# A minibinder against a putative thioesterase from Streblomastix strix

Let us begin with a tryptophan. It sat on a helix of our target, a putative thioesterase domain-containing protein from Streblomastix strix, and it was the bulkiest residue of the site. Our starting design, a helical minibinder of 91 residues, lay across it.

The target sequence: MNNSVEAMRIANIEIQNEEQCIFCNVWIPIEPITNQHGSAFGGSIYSLALITGWSLISAELSDHLAVIQEANIKYKRPVIGPFLLAKCIVQRSSEEYSNILKLKNEKIKGKVNIEIKVYSVKAVIQDVNESTAEAEAIMTAKFHAAPCAFH

The starting binder: SKKLWEKYQKQIKNQIRGALEIAEAYKDDKKQHKILLLLGKKALMNLIYEIAMQIKDDEDLPEEYEELKKLVEKIFKMNTEEFYEFLKENA

Structure prediction before any mutation:
Amino acid sequence: MNNSVEAMRIANIEIQNEEQCIFCNVWIPIEPITNQHGSAFGGSIYSLALITGWSLISAELSDHLAVIQEANIKYKRPVIGPFLLAKCIVQRSSEEYSNILKLKNEKIKGKVNIEIKVYSVKAVIQDVNESTAEAEAIMTAKFHAAPCAFH
Amino acid sequence: SKKLWEKYQKQIKNQIRGALEIAEAYKDDKKQHKILLLLGKKALMNLIYEIAMQIKDDEDLPEEYEELKKLVEKIFKMNTEEFYEFLKENA
């Protein structure tokens, strides 16, 4: 995980806990990961999405350790940059958020299912409105999260 | 088993160095520095935990297993500033 973060050269990262949702945004430049056609390698998009989802879970479940169990990614359109934004958002009204709260409050192990969307953006501070922007790639991921204890 | 343990120690050391490099790159951006230290801490704990689970039942490495358990518990209790100092001391 850490070596993949280092290789991506994160340009900006934002993790927020807001009234309606929690989210993590990760921006990276496309240039170091561009294929010969001027778009990002699929493997780099996959890794960026995983790190973004992992980062949100790790921040929200501070007393847990999380590892990826399953992931599926759909590449809808080439990501041409100049920056990639990966966005993982969990609405507080969702079943996913209720599950995260259960794991957190009961201090138990479990699975966390989340969605991560990847966009082309022009600046490292440019966010997107999920209701109007179309993602270039979408990952669904299942993480296993367990409380950090040896007993 | 000596070679296996040396491999794991190198793996942990490389993770520490990587986390330090990232934290140093953002030392002048307090918000990102703190976030990246938190994430680096969790990543290092995951690595050490995974190694511990791989050697848990190895009769040749019982003291090493206990060392890793203590290390994870120690790191878990660190705040951001303590973890940054830990990285600098152990890189």

Nothing here was measured: the structures were predicted, and every effect came from comparing computed interfaces.

The binder's second helix crossed target Trp54 and the strand at Leu65. Its first helix faced the target's N-terminal segment, and its third reached target Asp63, Cys148 and Phe150. A script chose the substitutions, all in the binder, and each variant was compared with the parent sequence, meaning the best design up to that point.

## The central strand and the N-terminal segment

We start with p.Gln15Phe and p.Asn46Gln. Binder Gln15 had no steady contact, while Asn46 rested on target Leu65 and hydrogen-bonded to the backbone of Ala66. The pair rendered the binder far less potent in the prediction. No reliable bound arrangement emerged, so there were no new contacts to read. Glutamine's extra methylene may have suited the strand poorly, but the phenylalanine could equally have been responsible.

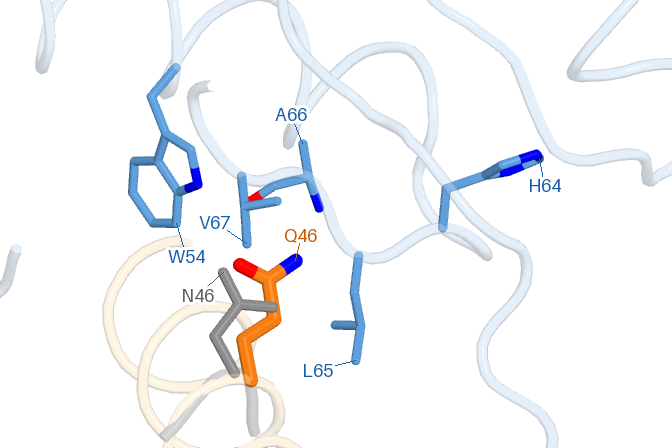
Here p.Asn46Gln is laid onto the parent's pose near target Trp54 and His64 to Val67, with the old side chain gray, the new one orange and target residues blue. Here and below, any dashes link polar atoms that lie close in one sampled model; a bond that most other predictions lack is treated as absent in the text.

Next came p.Tyr26Trp and p.Tyr65Leu. Binder Tyr26 had hydrogen-bonded to the backbone of target Ile10, and binder Tyr65 had grazed target Phe150. The predicted outcome for binding was a decline. Trp26 lay against target Ala11 without that hydrogen bond, the new leucine found no steady partner, and binder Gln32 stopped packing on target Asn12. Either the larger ring or the loss of Tyr65 might have been the cost.

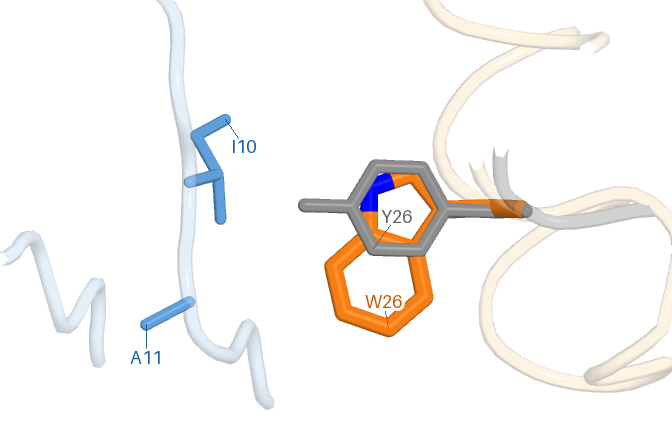
The substitution p.Tyr26Trp is shown with target Ile10 and Ala11.

Another variant paired p.Ala19Gln, at a position with no steady contact, with p.Asn46Gln, again replacing the asparagine on the target strand. When these entered the parent sequence, modelled binding declined. Gln19 only brushed target Glu6. Gln46 lay on target Val67 and lacked the Ala66 hydrogen bond, while binder Ala52 lost target Phe150. The longer amide seemed to sit differently along the strand.

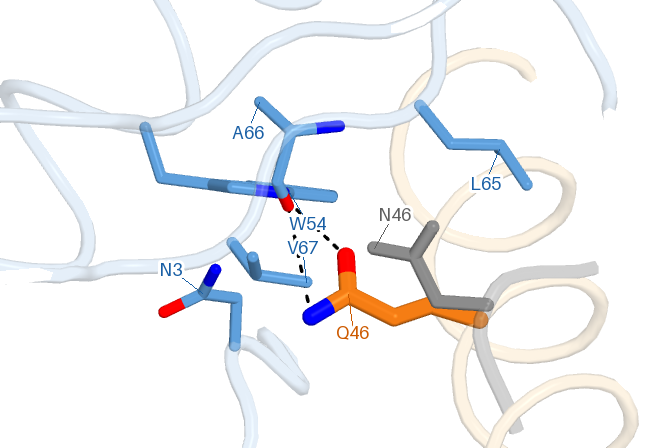
The substitution p.Asn46Gln is shown among target Asn3, Trp54, Leu65, Ala66 and Val67.

The same p.Asn46Gln was then combined with p.Gly18Ala, where the glycine had no steady partner. In our computational screen, this was predicted to weaken binding greatly. Ala18 just reached target Glu6. Notice that Gln46 kept the bond to target Ala66, added one to Trp54 and packed on Val67, so the contacts did not explain the loss. Its recurrence in poorer variants suggested that the shorter asparagine fitted better, although it was never tested alone.

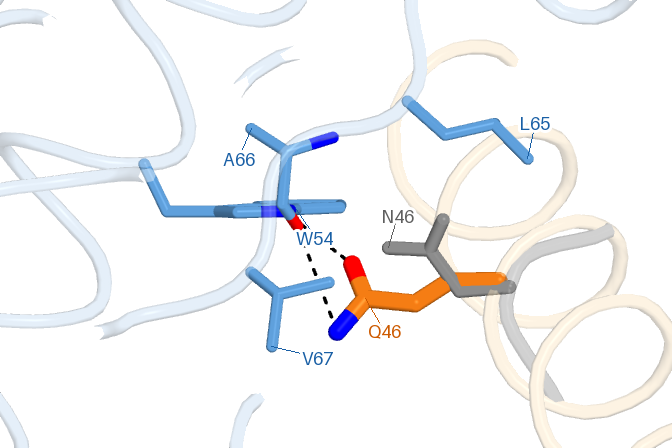
The substitution p.Asn46Gln is shown with target Trp54, Leu65, Ala66 and Val67.

## The C-terminal phenylalanine and the opposite edge

Now consider p.Ala52Asp and p.Tyr65Phe. Binder Ala52 had packed against target Phe150, which Tyr65 touched only lightly. These rendered the binder much less potent, as computed, and left it without a credible pose. A carboxylate pressed against an aromatic face gives up water and gains little, so Asp52 was a plausible cause, though the missing tyrosine hydroxyl may also have mattered.

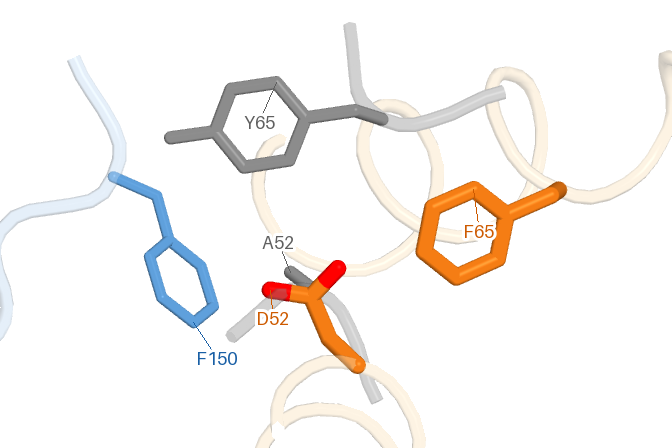
The substitutions p.Ala52Asp and p.Tyr65Phe are shown around target Phe150.

Two conservative changes followed: p.Tyr26Phe removed the hydroxyl that bonded to target Ile10, and p.Glu73Asp shortened a side chain that skimmed target Phe150. The predicted outcome was essentially no change, and the parent sequence stayed. Phe26 packed on target Ala11 and Asn12, and Asp73 still skimmed Phe150. Binder Gln32 lost its packing on target Asn12, and binder Met45 and Phe76 lost target Cys148. The Tyr26 hydrogen bond thus appeared dispensable, perhaps offset by the ring's new packing.

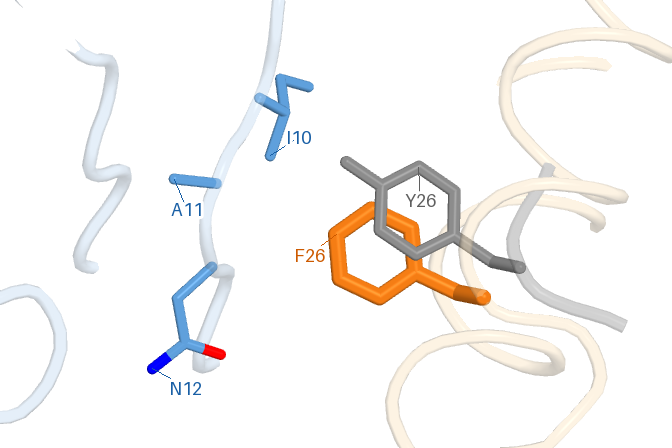
The substitution p.Tyr26Phe is shown beside target Ile10, Ala11 and Asn12.

## Around the tryptophan and its helix

That brings us to p.Ala43Leu with p.Tyr65Ile. Binder Ala43 had sat directly on target Trp54, and Tyr65 at the fringe of target Phe150. When both were introduced, predicted binding fell steeply, and the model could not place the binder with confidence. Leucine probably needed more room than the indole left. Still, each variant replacing Tyr65 had fared worse, so that position remained suspect too.

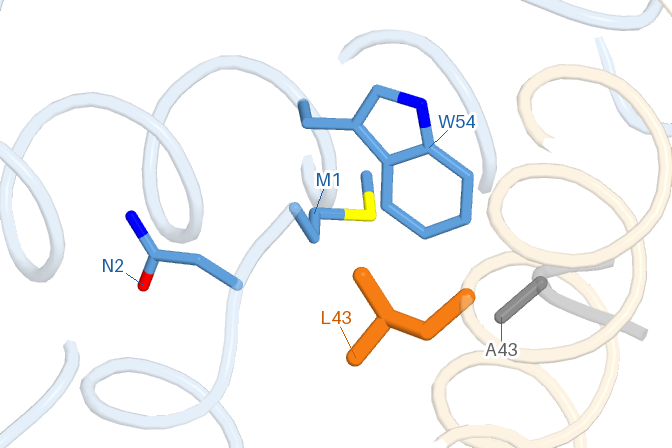
The substitution p.Ala43Leu is shown near target Met1, Asn2 and Trp54.

Then we had p.Lys42Ser and p.Asn46Met. Binder Lys42 had lain along target Trp54 and Ser58 and hydrogen-bonded to the backbone of Leu61, Ser62 and His64, while Asn46 held the neighbouring strand. Our screen predicted much weaker binding, with no dependable pose. Serine lacks lysine's reach and methionine cannot donate a side-chain hydrogen bond, so the pair likely removed the central polar anchors together.

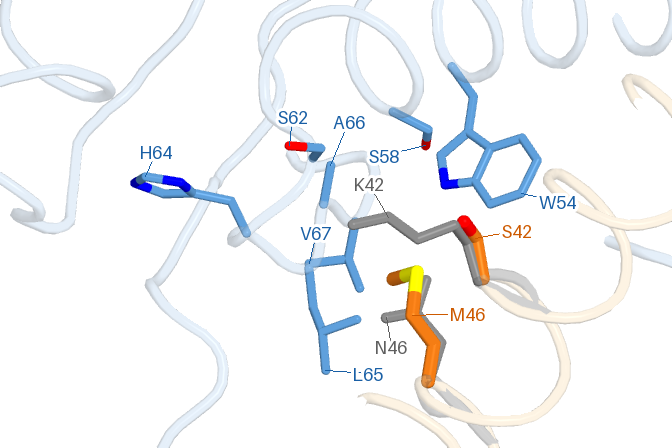
The substitutions p.Lys42Ser and p.Asn46Met are laid onto the parent's pose, with target Trp54, Ser58, Ser62 and His64 to Val67.

The pair p.Leu39Tyr and p.Lys42Tyr replaced that same lysine and a leucine that had packed on target Trp54 and Ser55. It rendered the binder far less potent in the model, and the placement was again uncertain. The rings may have crowded the target helix, and tyrosine could hardly imitate a flexible ammonium group among backbone carbonyls.

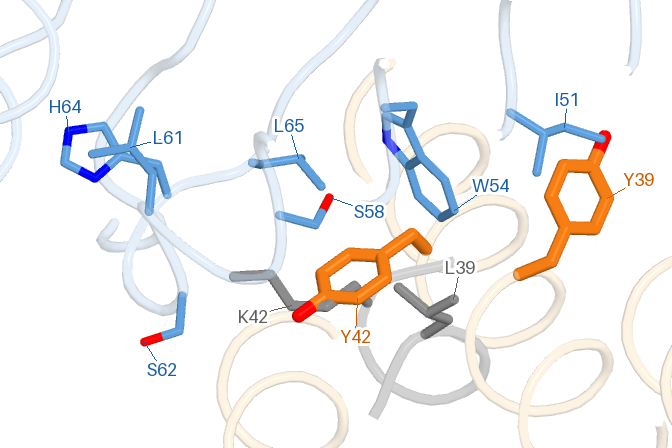
The substitutions p.Leu39Tyr and p.Lys42Tyr are shown with target Ile51, Trp54, Ser58, Leu61, Ser62, His64 and Leu65.

Next, p.Ala43Gly trimmed the alanine on target Trp54, and p.Phe76His replaced a ring lying on target Asp63 and Cys148. The predicted outcome was an improvement, and both substitutions passed into the parent sequence. Gly43 made only glancing contact with Trp54. His76 kept the old packing and added a hydrogen bond to Asp63. A polar ring plausibly suited the carboxylate, and glycine may have eased the fit against the indole, but their contributions could not be separated.

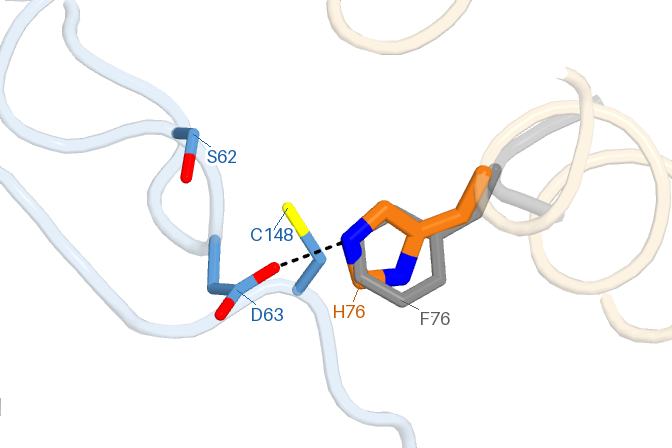
The substitution p.Phe76His is shown with target Ser62, Asp63 and Cys148.

## The flanks of the second helix

From this parent came p.Glu21Asn and p.Tyr49His. Binder Glu21, near the like charge of target Glu6 in the starting design, had no steady contact, and Tyr49 packed on target Leu65 and Phe150. When the pair was introduced, computed binding declined sharply. Asn21 had no steady partner either, and His49 kept the tyrosine's neighbours. The contacts offered no explanation.

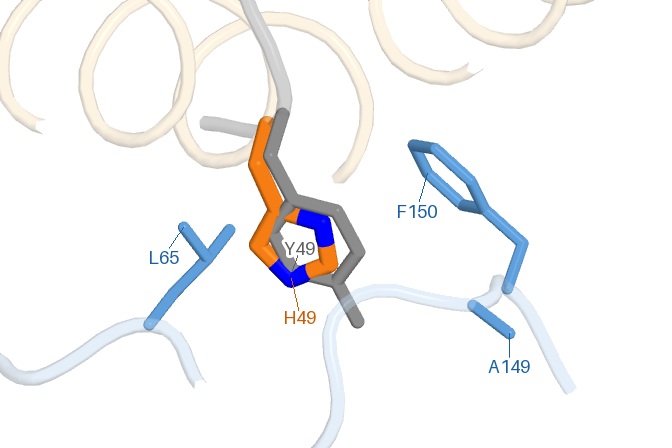
The substitution p.Tyr49His is shown with target Leu65, Ala149 and Phe150.

We then saw p.Gly18Ala with p.Leu38Phe. Binder Gly18 by now brushed target Glu6, and Leu38 rested on target Ala59. In our screen, the pair was predicted to strengthen binding, and it became the parent sequence. Ala18 had no steady contact, while Phe38 spread over target Ser58, Ala59 and Ser62. Those small residues probably left room for a broad ring, and alanine may have steadied the first helix. Its presence here also made it a less likely cause of the earlier loss with Gln46.

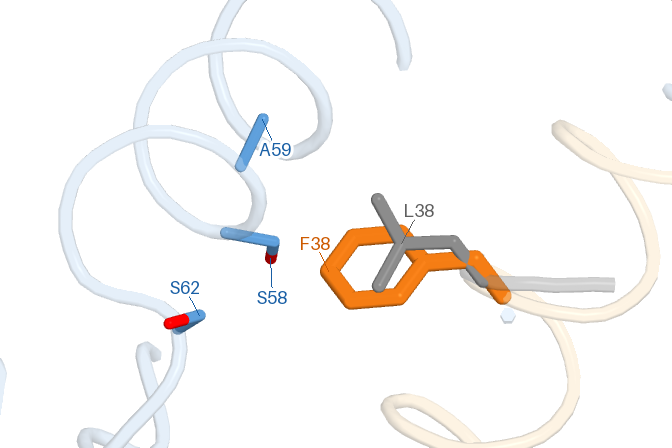
The substitution p.Leu38Phe is shown against target Ser58, Ala59 and Ser62.

Another variant carried p.Gln15Phe and p.Leu36Phe. Binder Gln15 still had no steady partner, and Leu36 lightly touched target Ile10. They rendered the binder much less potent in the prediction. Phe36 packed on target Ile10 and Ile13, binder Gln32 lost its packing on target Asn12, and Phe15 found nothing to hold. An unpartnered hydrophobic ring may have been a liability, or Phe36 may have disturbed its neighbours.

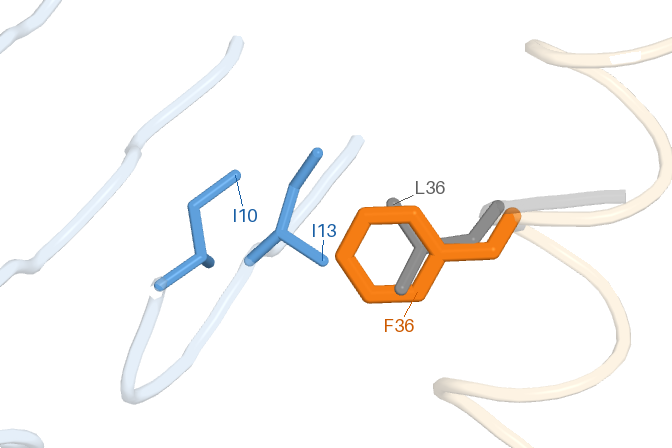
The substitution p.Leu36Phe is shown with target Ile10 and Ile13.

Then p.Gln15Phe was joined by p.Gly40Leu, both at binder positions without steady target contact. The computed outcome was a large decline. Neither new side chain engaged the target consistently, so the contacts left the cause open. Phe15, however, had appeared only in much poorer variants, with a different companion each time, which pointed toward it.

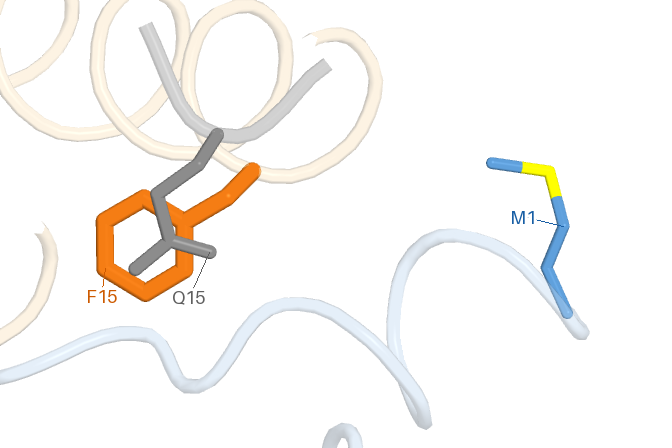
The substitution p.Gln15Phe is shown near target Met1.

Now take p.Gly40Leu with p.Tyr49His, replacing the unengaged glycine and the tyrosine on target Leu65 and Phe150. When these were introduced, predicted binding improved, and both were kept. Leu40 packed on target Val5, and His49 retained the tyrosine's partners. Binder Ile22 gained packing on target Glu6, and binder Gln32 hydrogen-bonded to the backbone of target Ile13. The leucine may have helped settle the target's N-terminal segment. Remember that each substitution had also appeared in a much poorer variant, so companions and background evidently mattered.

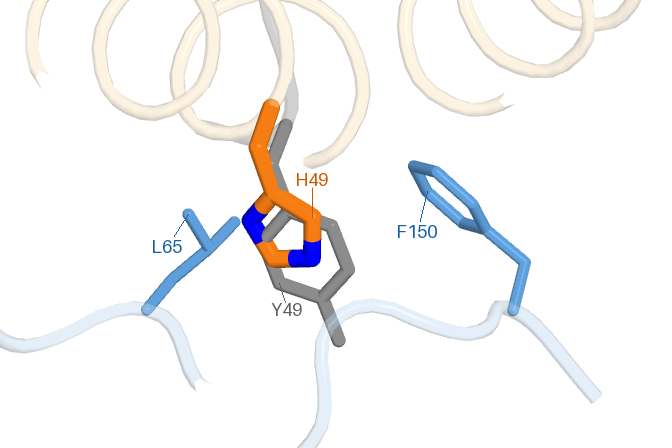
The substitution p.Tyr49His is shown with target Leu65 and Phe150.

## What the target asked of a binder

That variant was the best overall, with a confidently modelled interface and predicted binding far better than at the start. It carried p.Gly18Ala, p.Leu38Phe, p.Gly40Leu, p.Ala43Gly, p.Tyr49His and p.Phe76His.

The final binder: SKKLWEKYQKQIKNQIRAALEIAEAYKDDKKQHKILLFLLKKGLMNLIHEIAMQIKDDEDLPEEYEELKKLVEKIHKMNTEEFYEFLKENA

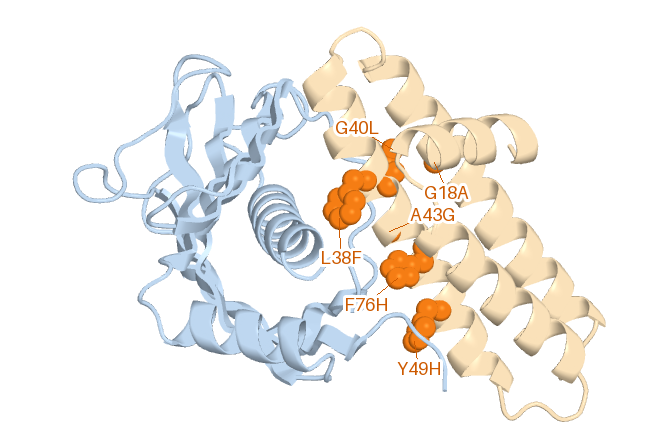
The final complex is shown with the target pale blue, the binder pale orange and the side chains that differ from the start as orange spheres.

So what did the predictions favor? At the centre, they favored binder Leu39 and a very small residue at 43 beside target Trp54. They also favored Lys42 reaching the backbone of target Ser62 and His64, and the short amide of Asn46 bonding to target Ala66.

Around that core, they favored an aromatic ring at binder 38 over target Ser58, Ala59 and Ser62, an aliphatic side chain at 40 on target Val5, and a polar ring at 76 against target Asp63. Target Phe150 was enclosed by binder His49, Ala52, Met53, Lys69 and Val72, and binder Ile35 and Leu36 covered target Ile13. At binder 26, tyrosine and phenylalanine both appeared acceptable.

The predictions counselled against bulk beside target Trp54, an acid against target Phe150, phenylalanine at binder 15, and replacing binder Lys42, Asn46 or Tyr65. Because every substitution came with a companion, each of these preferences remained an inference.